Q: The target is an SKP1-like protein from Acereae, with this sequence: MSTSSQKGEQSQSQNQLDLFKVTRIITLESSDGPRFDVTEPIAIQMGTVRSFLEENESSGEAAAAAWITVPLLNVSSSCLVQIIKYCTKNHQFKVKSAPEKDVKDYDSGLLEEWWSNDIIREVLLSANYLDMKDLLELTSKGIAERIQNKSPEFVRNYFGVVNDFTPEEEAKIRQEHSFAFEGIDQD

The starting binder is a nanobody: EVQLVESGGGLVQPGGSLRLSCAASGFTFSDYHMGWFRQAPGQEREFVALILRSGLITDYSDSARGRFTISRDNAKNTVYLQMNSLKPEDTGVYFCAARLRPGYFPEENIDYWGQGTQVTVSS

Predicted structure:
């Protein structure tokens, strides 16, 4: 089973698979109704979406070829646009084997935008719902770094009044990034 | 009547560039995902590039990635394929394709095809 014809058949089968599976388009439905079409490499970065797709594929090729709409009951359309933006760039970086600095610079810019537009909490919560561990860590760390050395009054307003964090959500951020809160919690 | 009309094909030397255009009519262009396929003689039609209806998300075959760029102008009902660093292996008929529904983007799931434009890369 090591002849050149077997190697050629393996290569030919891989090319046929690429023709049929390279370009799957997935529809994501946000909680407020708008729908977004993405390619599969973008969709599978969302663990919740990936699990949904894997369950549907177990029904065979005919079921896998069917129109797939994944309802995202806890992700608003405004937040989903941002998450798709993140996933699209992340895929582009992976395909091009981008330097770590380029990835960090992009992520830093995205965090600045989300912080400045007061949407980073919603992105964090959506990353948690979607089981996106890297995005969840990015946003959690981003919040912690930005409140580091802020006044106690600023931090109270951020978590309680302005941004609607629950005590549980604040506790999770503090627990995961305790070094950032040492100055804040001191009496 | 739905029409997809490709243009911009021709003869080019290796390392050269071509820009393909596909003018669409007869359907709501902004609702459709668009793509390019190609076919060499005796070969099956193969995927080259995909752009989703928003224009923001693209995908490419391994042979096209890094050399080809798909784009669209929904105001002009036109999709483009910029082909750079062309190789003899890129020779074939290039077809514009339109698809409304999500799912796999293989040849049998395409709603509309263009007539094709010939691209020949030879020294």

Where does it sit?

A: It covers target strand residues I25 and D37 to T39, the helical stretch from D18 to T23, and loop residues R24 and W67. Numbering is sequential along each chain, with no antibody scheme. All structures and outcomes here are computed, and none is confirmed by experiment.

Q: What does G103Y do in the binder's CDR3?

A: G103 makes a backbone hydrogen bond with target I25. The substitution is predicted to be deleterious, and the mutant has no reliable pose. There may be little room for a ring where the backbones meet.

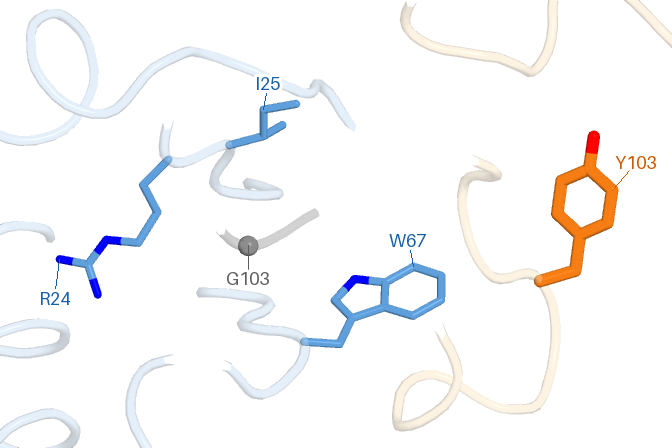
G103Y laid onto the earlier pose near R24, I25 and W67, with the old side chain gray, the new one orange and target residues blue. Here and below, any dashes link polar atoms that lie close in one sampled model; a bond that most other predictions lack is treated as absent in the text.

Q: What about L50M+Y104D?

A: L50 rests on target T23 and I25, while Y104 touches R24 and A64 and hydrogen-bonds to R24. This mutant comes out behind the start in the prediction, with its placement uncertain. Losing the aromatic surface could matter, but the methionine may share the blame.

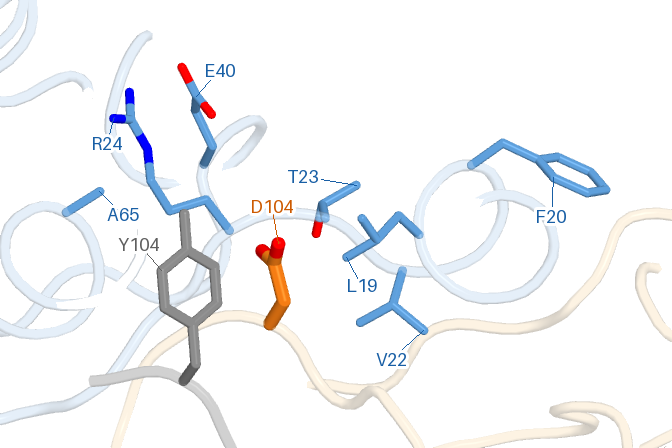
Y104D with target F20, V22, T23 and R24.

Q: And L52N+D59N, in CDR2?

A: L52 lies against target I25, D37, V38 and T39, and D59 only grazes V22, T23 and T39. The pair is predicted to impair binding severely. No dependable pose emerges, though a polar asparagine plausibly suits the leucine's patch poorly.

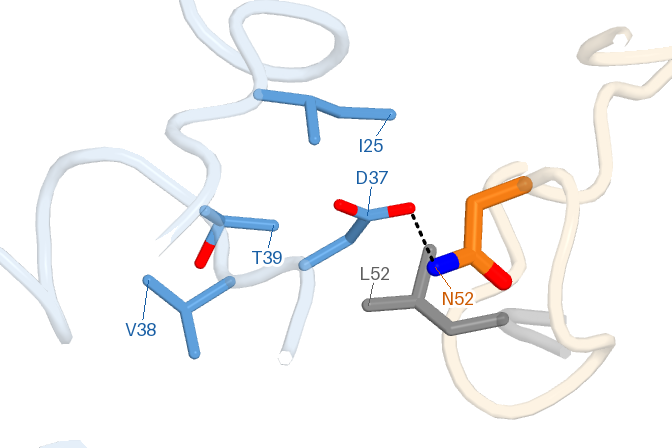
L52N with target I25, D37, V38 and T39.

Q: How does R53K fare?

A: R53 forms a salt bridge with target D37. The mutant is a better predicted binder and becomes the running best. Lysine keeps the charge but hardly reaches D37, so the contacts do not explain the gain.

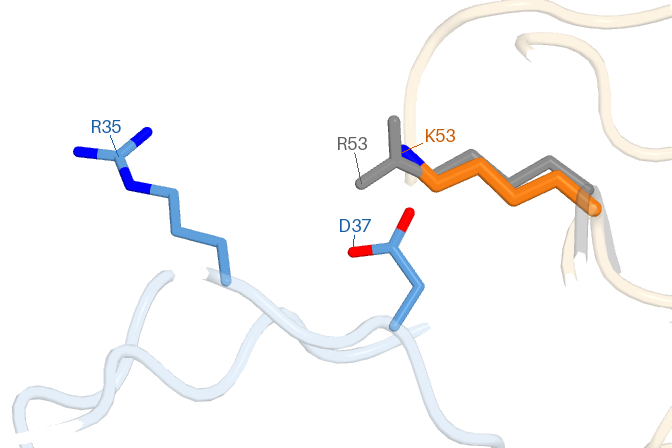
R53K with target R35 and D37.

Q: With K53 in place, what does H33M do?

A: H33, in CDR1, touches target I25 and D37 and hydrogen-bonds to D37. The substitution is predicted to be beneficial and is kept. M33 contacts only I25, and the pose shifts: binder Y104 reaches target A66, while L50 leaves I25 and L52 leaves T39. A flexible, nonpolar partner for I25 may be worth more than the hydrogen bond.

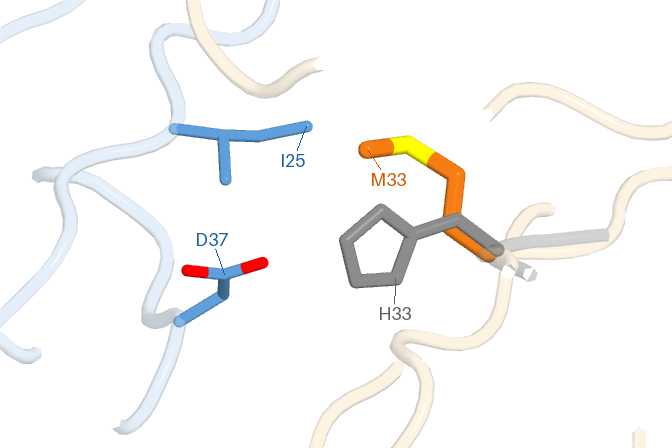
H33M with target I25 and D37.

Q: What happens with K53L+Y104I?

A: K53 brushes target D37, and Y104 now lies against V22, R24 and A66. The mutant is predicted to bind far worse than the running best and cannot be placed reliably. Either removing a positive charge near D37 or losing the ring beside R24 could be responsible.

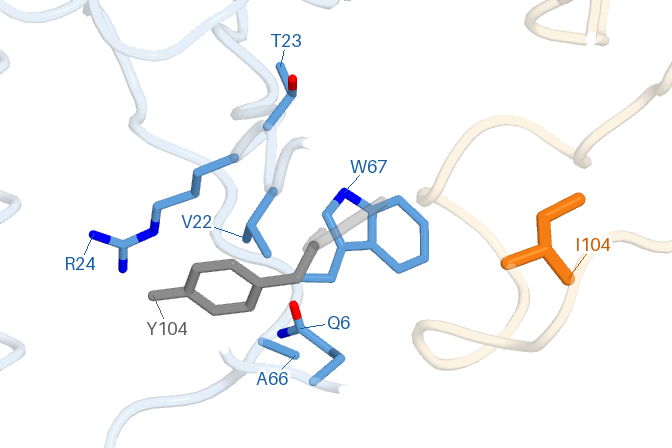
Y104I laid onto the earlier pose, with target V22, R24 and A66.

Q: And L52Y+P102F?

A: L52 contacts target I25, D37 and V38, and P102 sits against I25 and W67. This pair comes out far behind in the prediction, without a trustworthy pose. Two added rings may crowd I25, and replacing proline may also loosen CDR3.

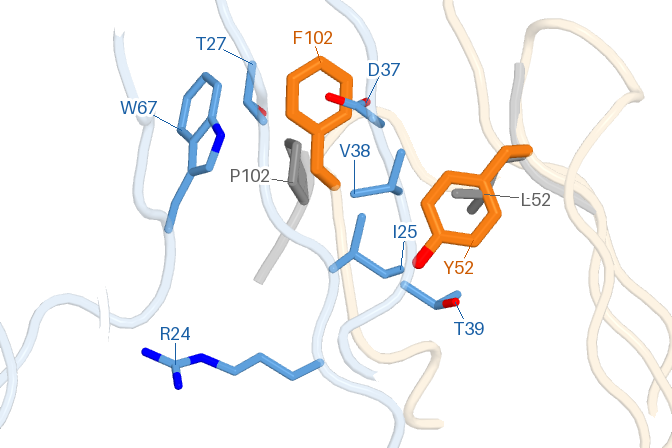
L52Y+P102F laid onto the earlier pose, with target I25, D37, V38 and W67.

Q: What does L56I change?

A: L56, in CDR2, has only glancing contact with target T88. The substitution is predicted to be neutral, so leucine stays. The pose shifts and isoleucine settles against T88, which suggests that this contact adds little.

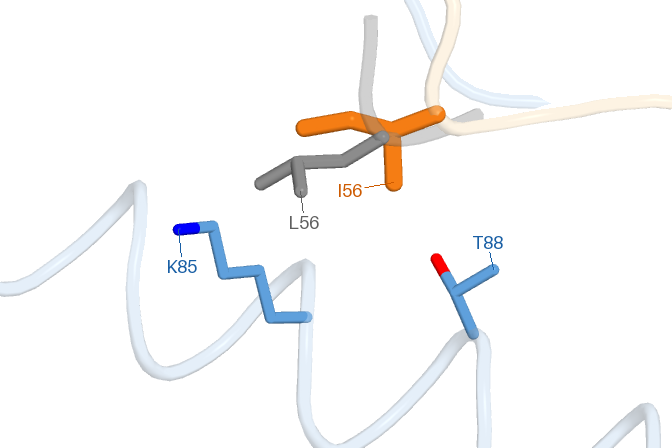
L56I with target K85 and T88.

Q: How about D59N+P106I?

A: In the running best, D59 makes a salt bridge with target K21 and a hydrogen bond to T23, while P106 has no lasting contact. The pair is predicted to improve binding, and both substitutions carry forward.

N59 rests on target V22 and hydrogen-bonds to its backbone, and I106 meets T23. As the pose shifts, framework F47 gains contact with target V22 and T23, L50 returns to I25, and Y104 leaves V22. Closer packing around V22 and T23 may outweigh the salt bridge, though neither substitution can be credited alone. Since N59 is tolerated here, L52N looks the likelier cause of the earlier L52N+D59N result.

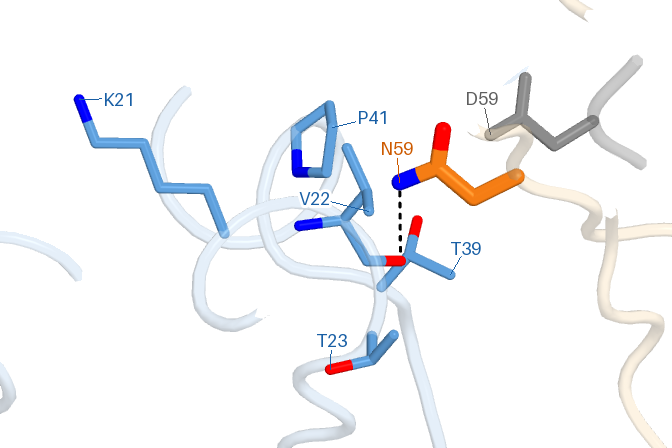
D59N with target K21, V22 and T23.

Q: What does G103W+Y104F do on that background?

A: G103 retains its backbone bond to target I25. Y104 now touches F20, R24, A63 and A64 and hydrogen-bonds to R24. The mutant is a much poorer predicted binder, with no settled pose. Tryptophan probably crowds the backbone pairing, as tyrosine may have, and the missing hydroxyl at 104 could add to the cost.

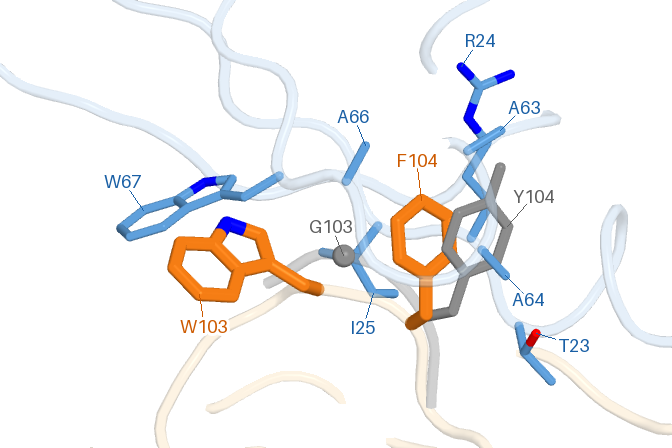
G103W+Y104F laid onto the earlier pose, with target R24, I25, A63 and A64.

Q: What about L52K alone?

A: L52 still lies on target I25, D37 and V38. Lysine is predicted to be strongly deleterious and yields no reliable pose. Although acidic D37 is nearby, the position seems to need nonpolar packing more than a complementary charge.

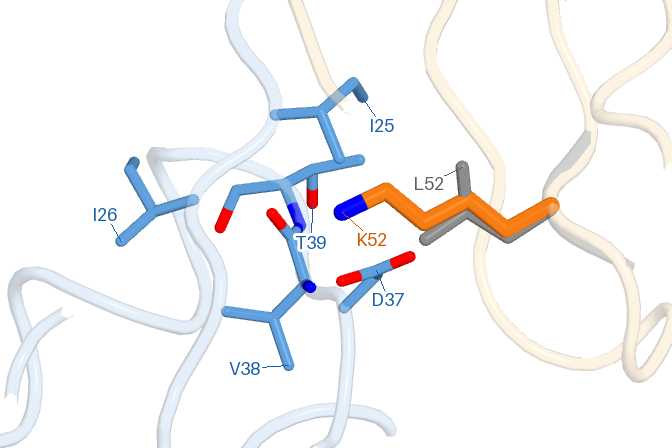
L52K laid onto the earlier pose, with target I25, D37 and V38.

Q: And L52F?

A: The same leucine contacts with target I25, D37 and V38 are at stake. The mutant is predicted to bind far worse, and its placement is unresolved. Being hydrophobic is apparently not enough, as a broad, rigid ring may not fit where leucine does.

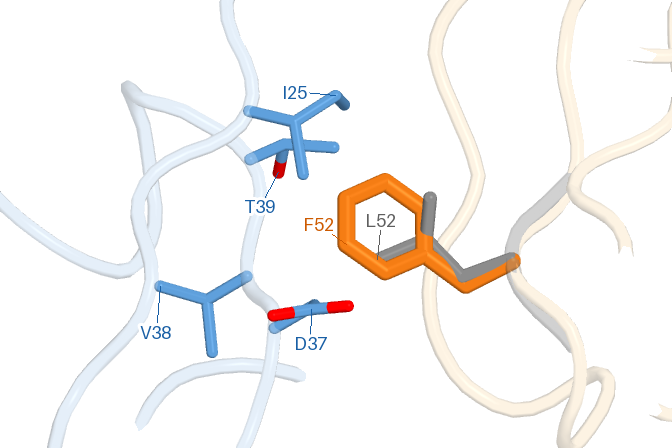
L52F laid onto the earlier pose, with target I25, D37, V38 and T39.

Q: How does N59V fare?

A: N59 touches target V22 and bonds to its backbone. Valine is predicted to impair binding greatly. It contacts target T23 instead, while L50 loses T23, Y104 loses its hydrogen bond to R24, and F105 loses its backbone bond to T23. Valine's side chain cannot hydrogen-bond, so the amide may have been keeping its neighbours aligned.

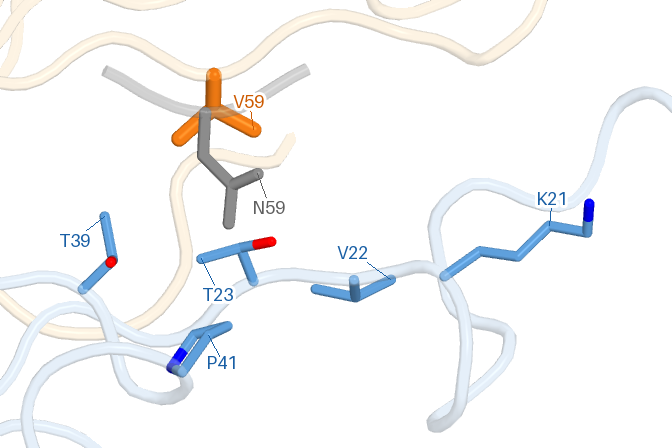
N59V with target K21, V22 and T23.

Q: What does Y104K do?

A: Y104 lies against target F20, R24, A63 and A64, with a hydrogen bond to R24. In the prediction, this mutant comes out far behind. K104 touches V22 and makes a backbone bond with A66. Binder N59 gains packing and a hydrogen bond with target T23, and I106 reaches V22, but F47 loses V22 and both L50 and L52 lose I25. A positive charge probably makes a poor substitute for a ring beside R24, and the new contacts seem not to repay the lost packing.

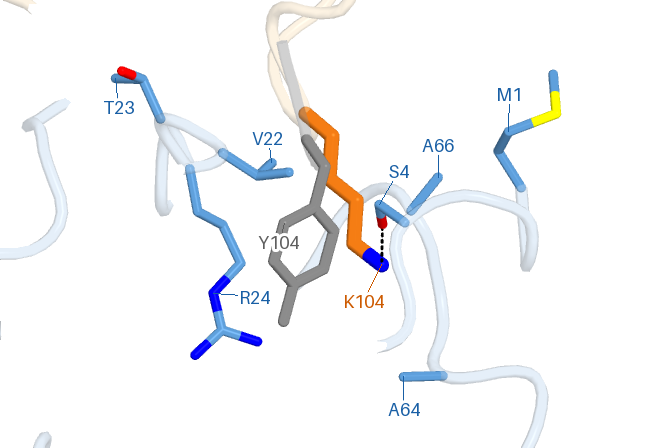
Y104K with target V22, R24, A64 and A66.

Q: And G103H+F105H?

A: G103 and F105 pair their backbones with target I25 and T23, respectively. The mutant is a far poorer predicted binder and lacks a dependable pose. Crowding at 103 would fit the other rings tried there, though the effect of F105H cannot be separated.

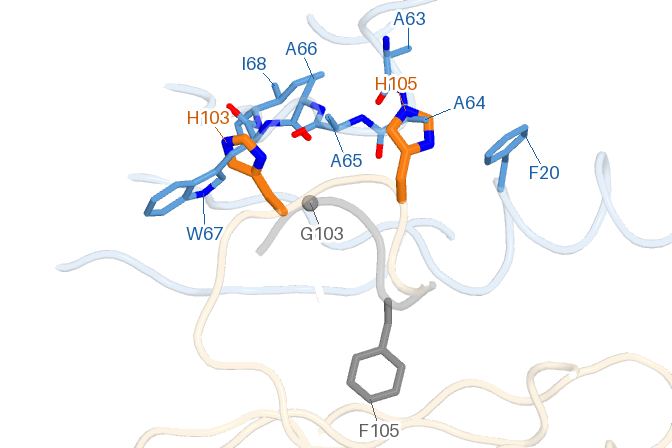
G103H+F105H laid onto the earlier pose, with target F20, A64, A66 and W67.

Q: Which design ranks highest overall?

A: The one carrying H33M+R53K+D59N+P106I, which is predicted to bind far better than the start and has a confidently modelled interface. Its sequence is: EVQLVESGGGLVQPGGSLRLSCAASGFTFSDYMMGWFRQAPGQEREFVALILKSGLITNYSDSARGRFTISRDNAKNTVYLQMNSLKPEDTGVYFCAARLRPGYFIEENIDYWGQGTQVTVSS

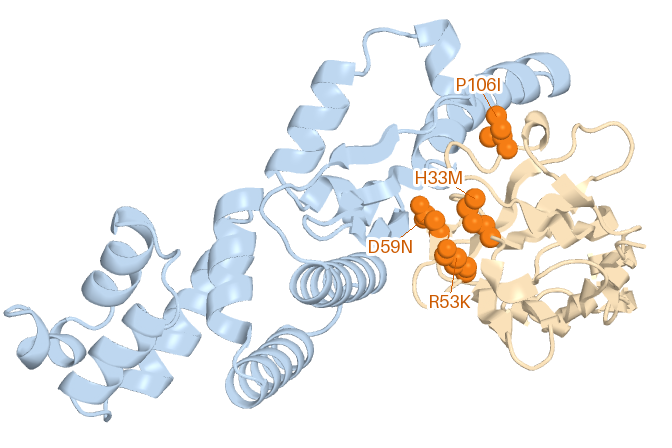
The final complex, with the target pale blue, the binder pale orange and the side chains changed by H33M+R53K+D59N+P106I as orange spheres.

Q: So what does this target want from a binder?

A: The predictions favor nonpolar side chains of moderate size around target I25, supplied by M33, L50, L52 and P102, with I57 covering target V38, T39 and I42. At target V22 and T23, they favor packing from F47 and I106 together with an amide at 59 that can bond to the backbone. Lysine is preferred to arginine at 53, for reasons the contacts leave open.

In CDR3, they favor keeping the backbone bonds from G103 and F105 to target I25 and T23, tyrosine at 104 against R24, and R101 and P102 against W67. They disfavor lysine or phenylalanine at 52, valine at 59, and tyrosine at 103, probably along with other bulky residues there. Every mutant replacing Y104 also ranks lower, although only lysine is tested alone.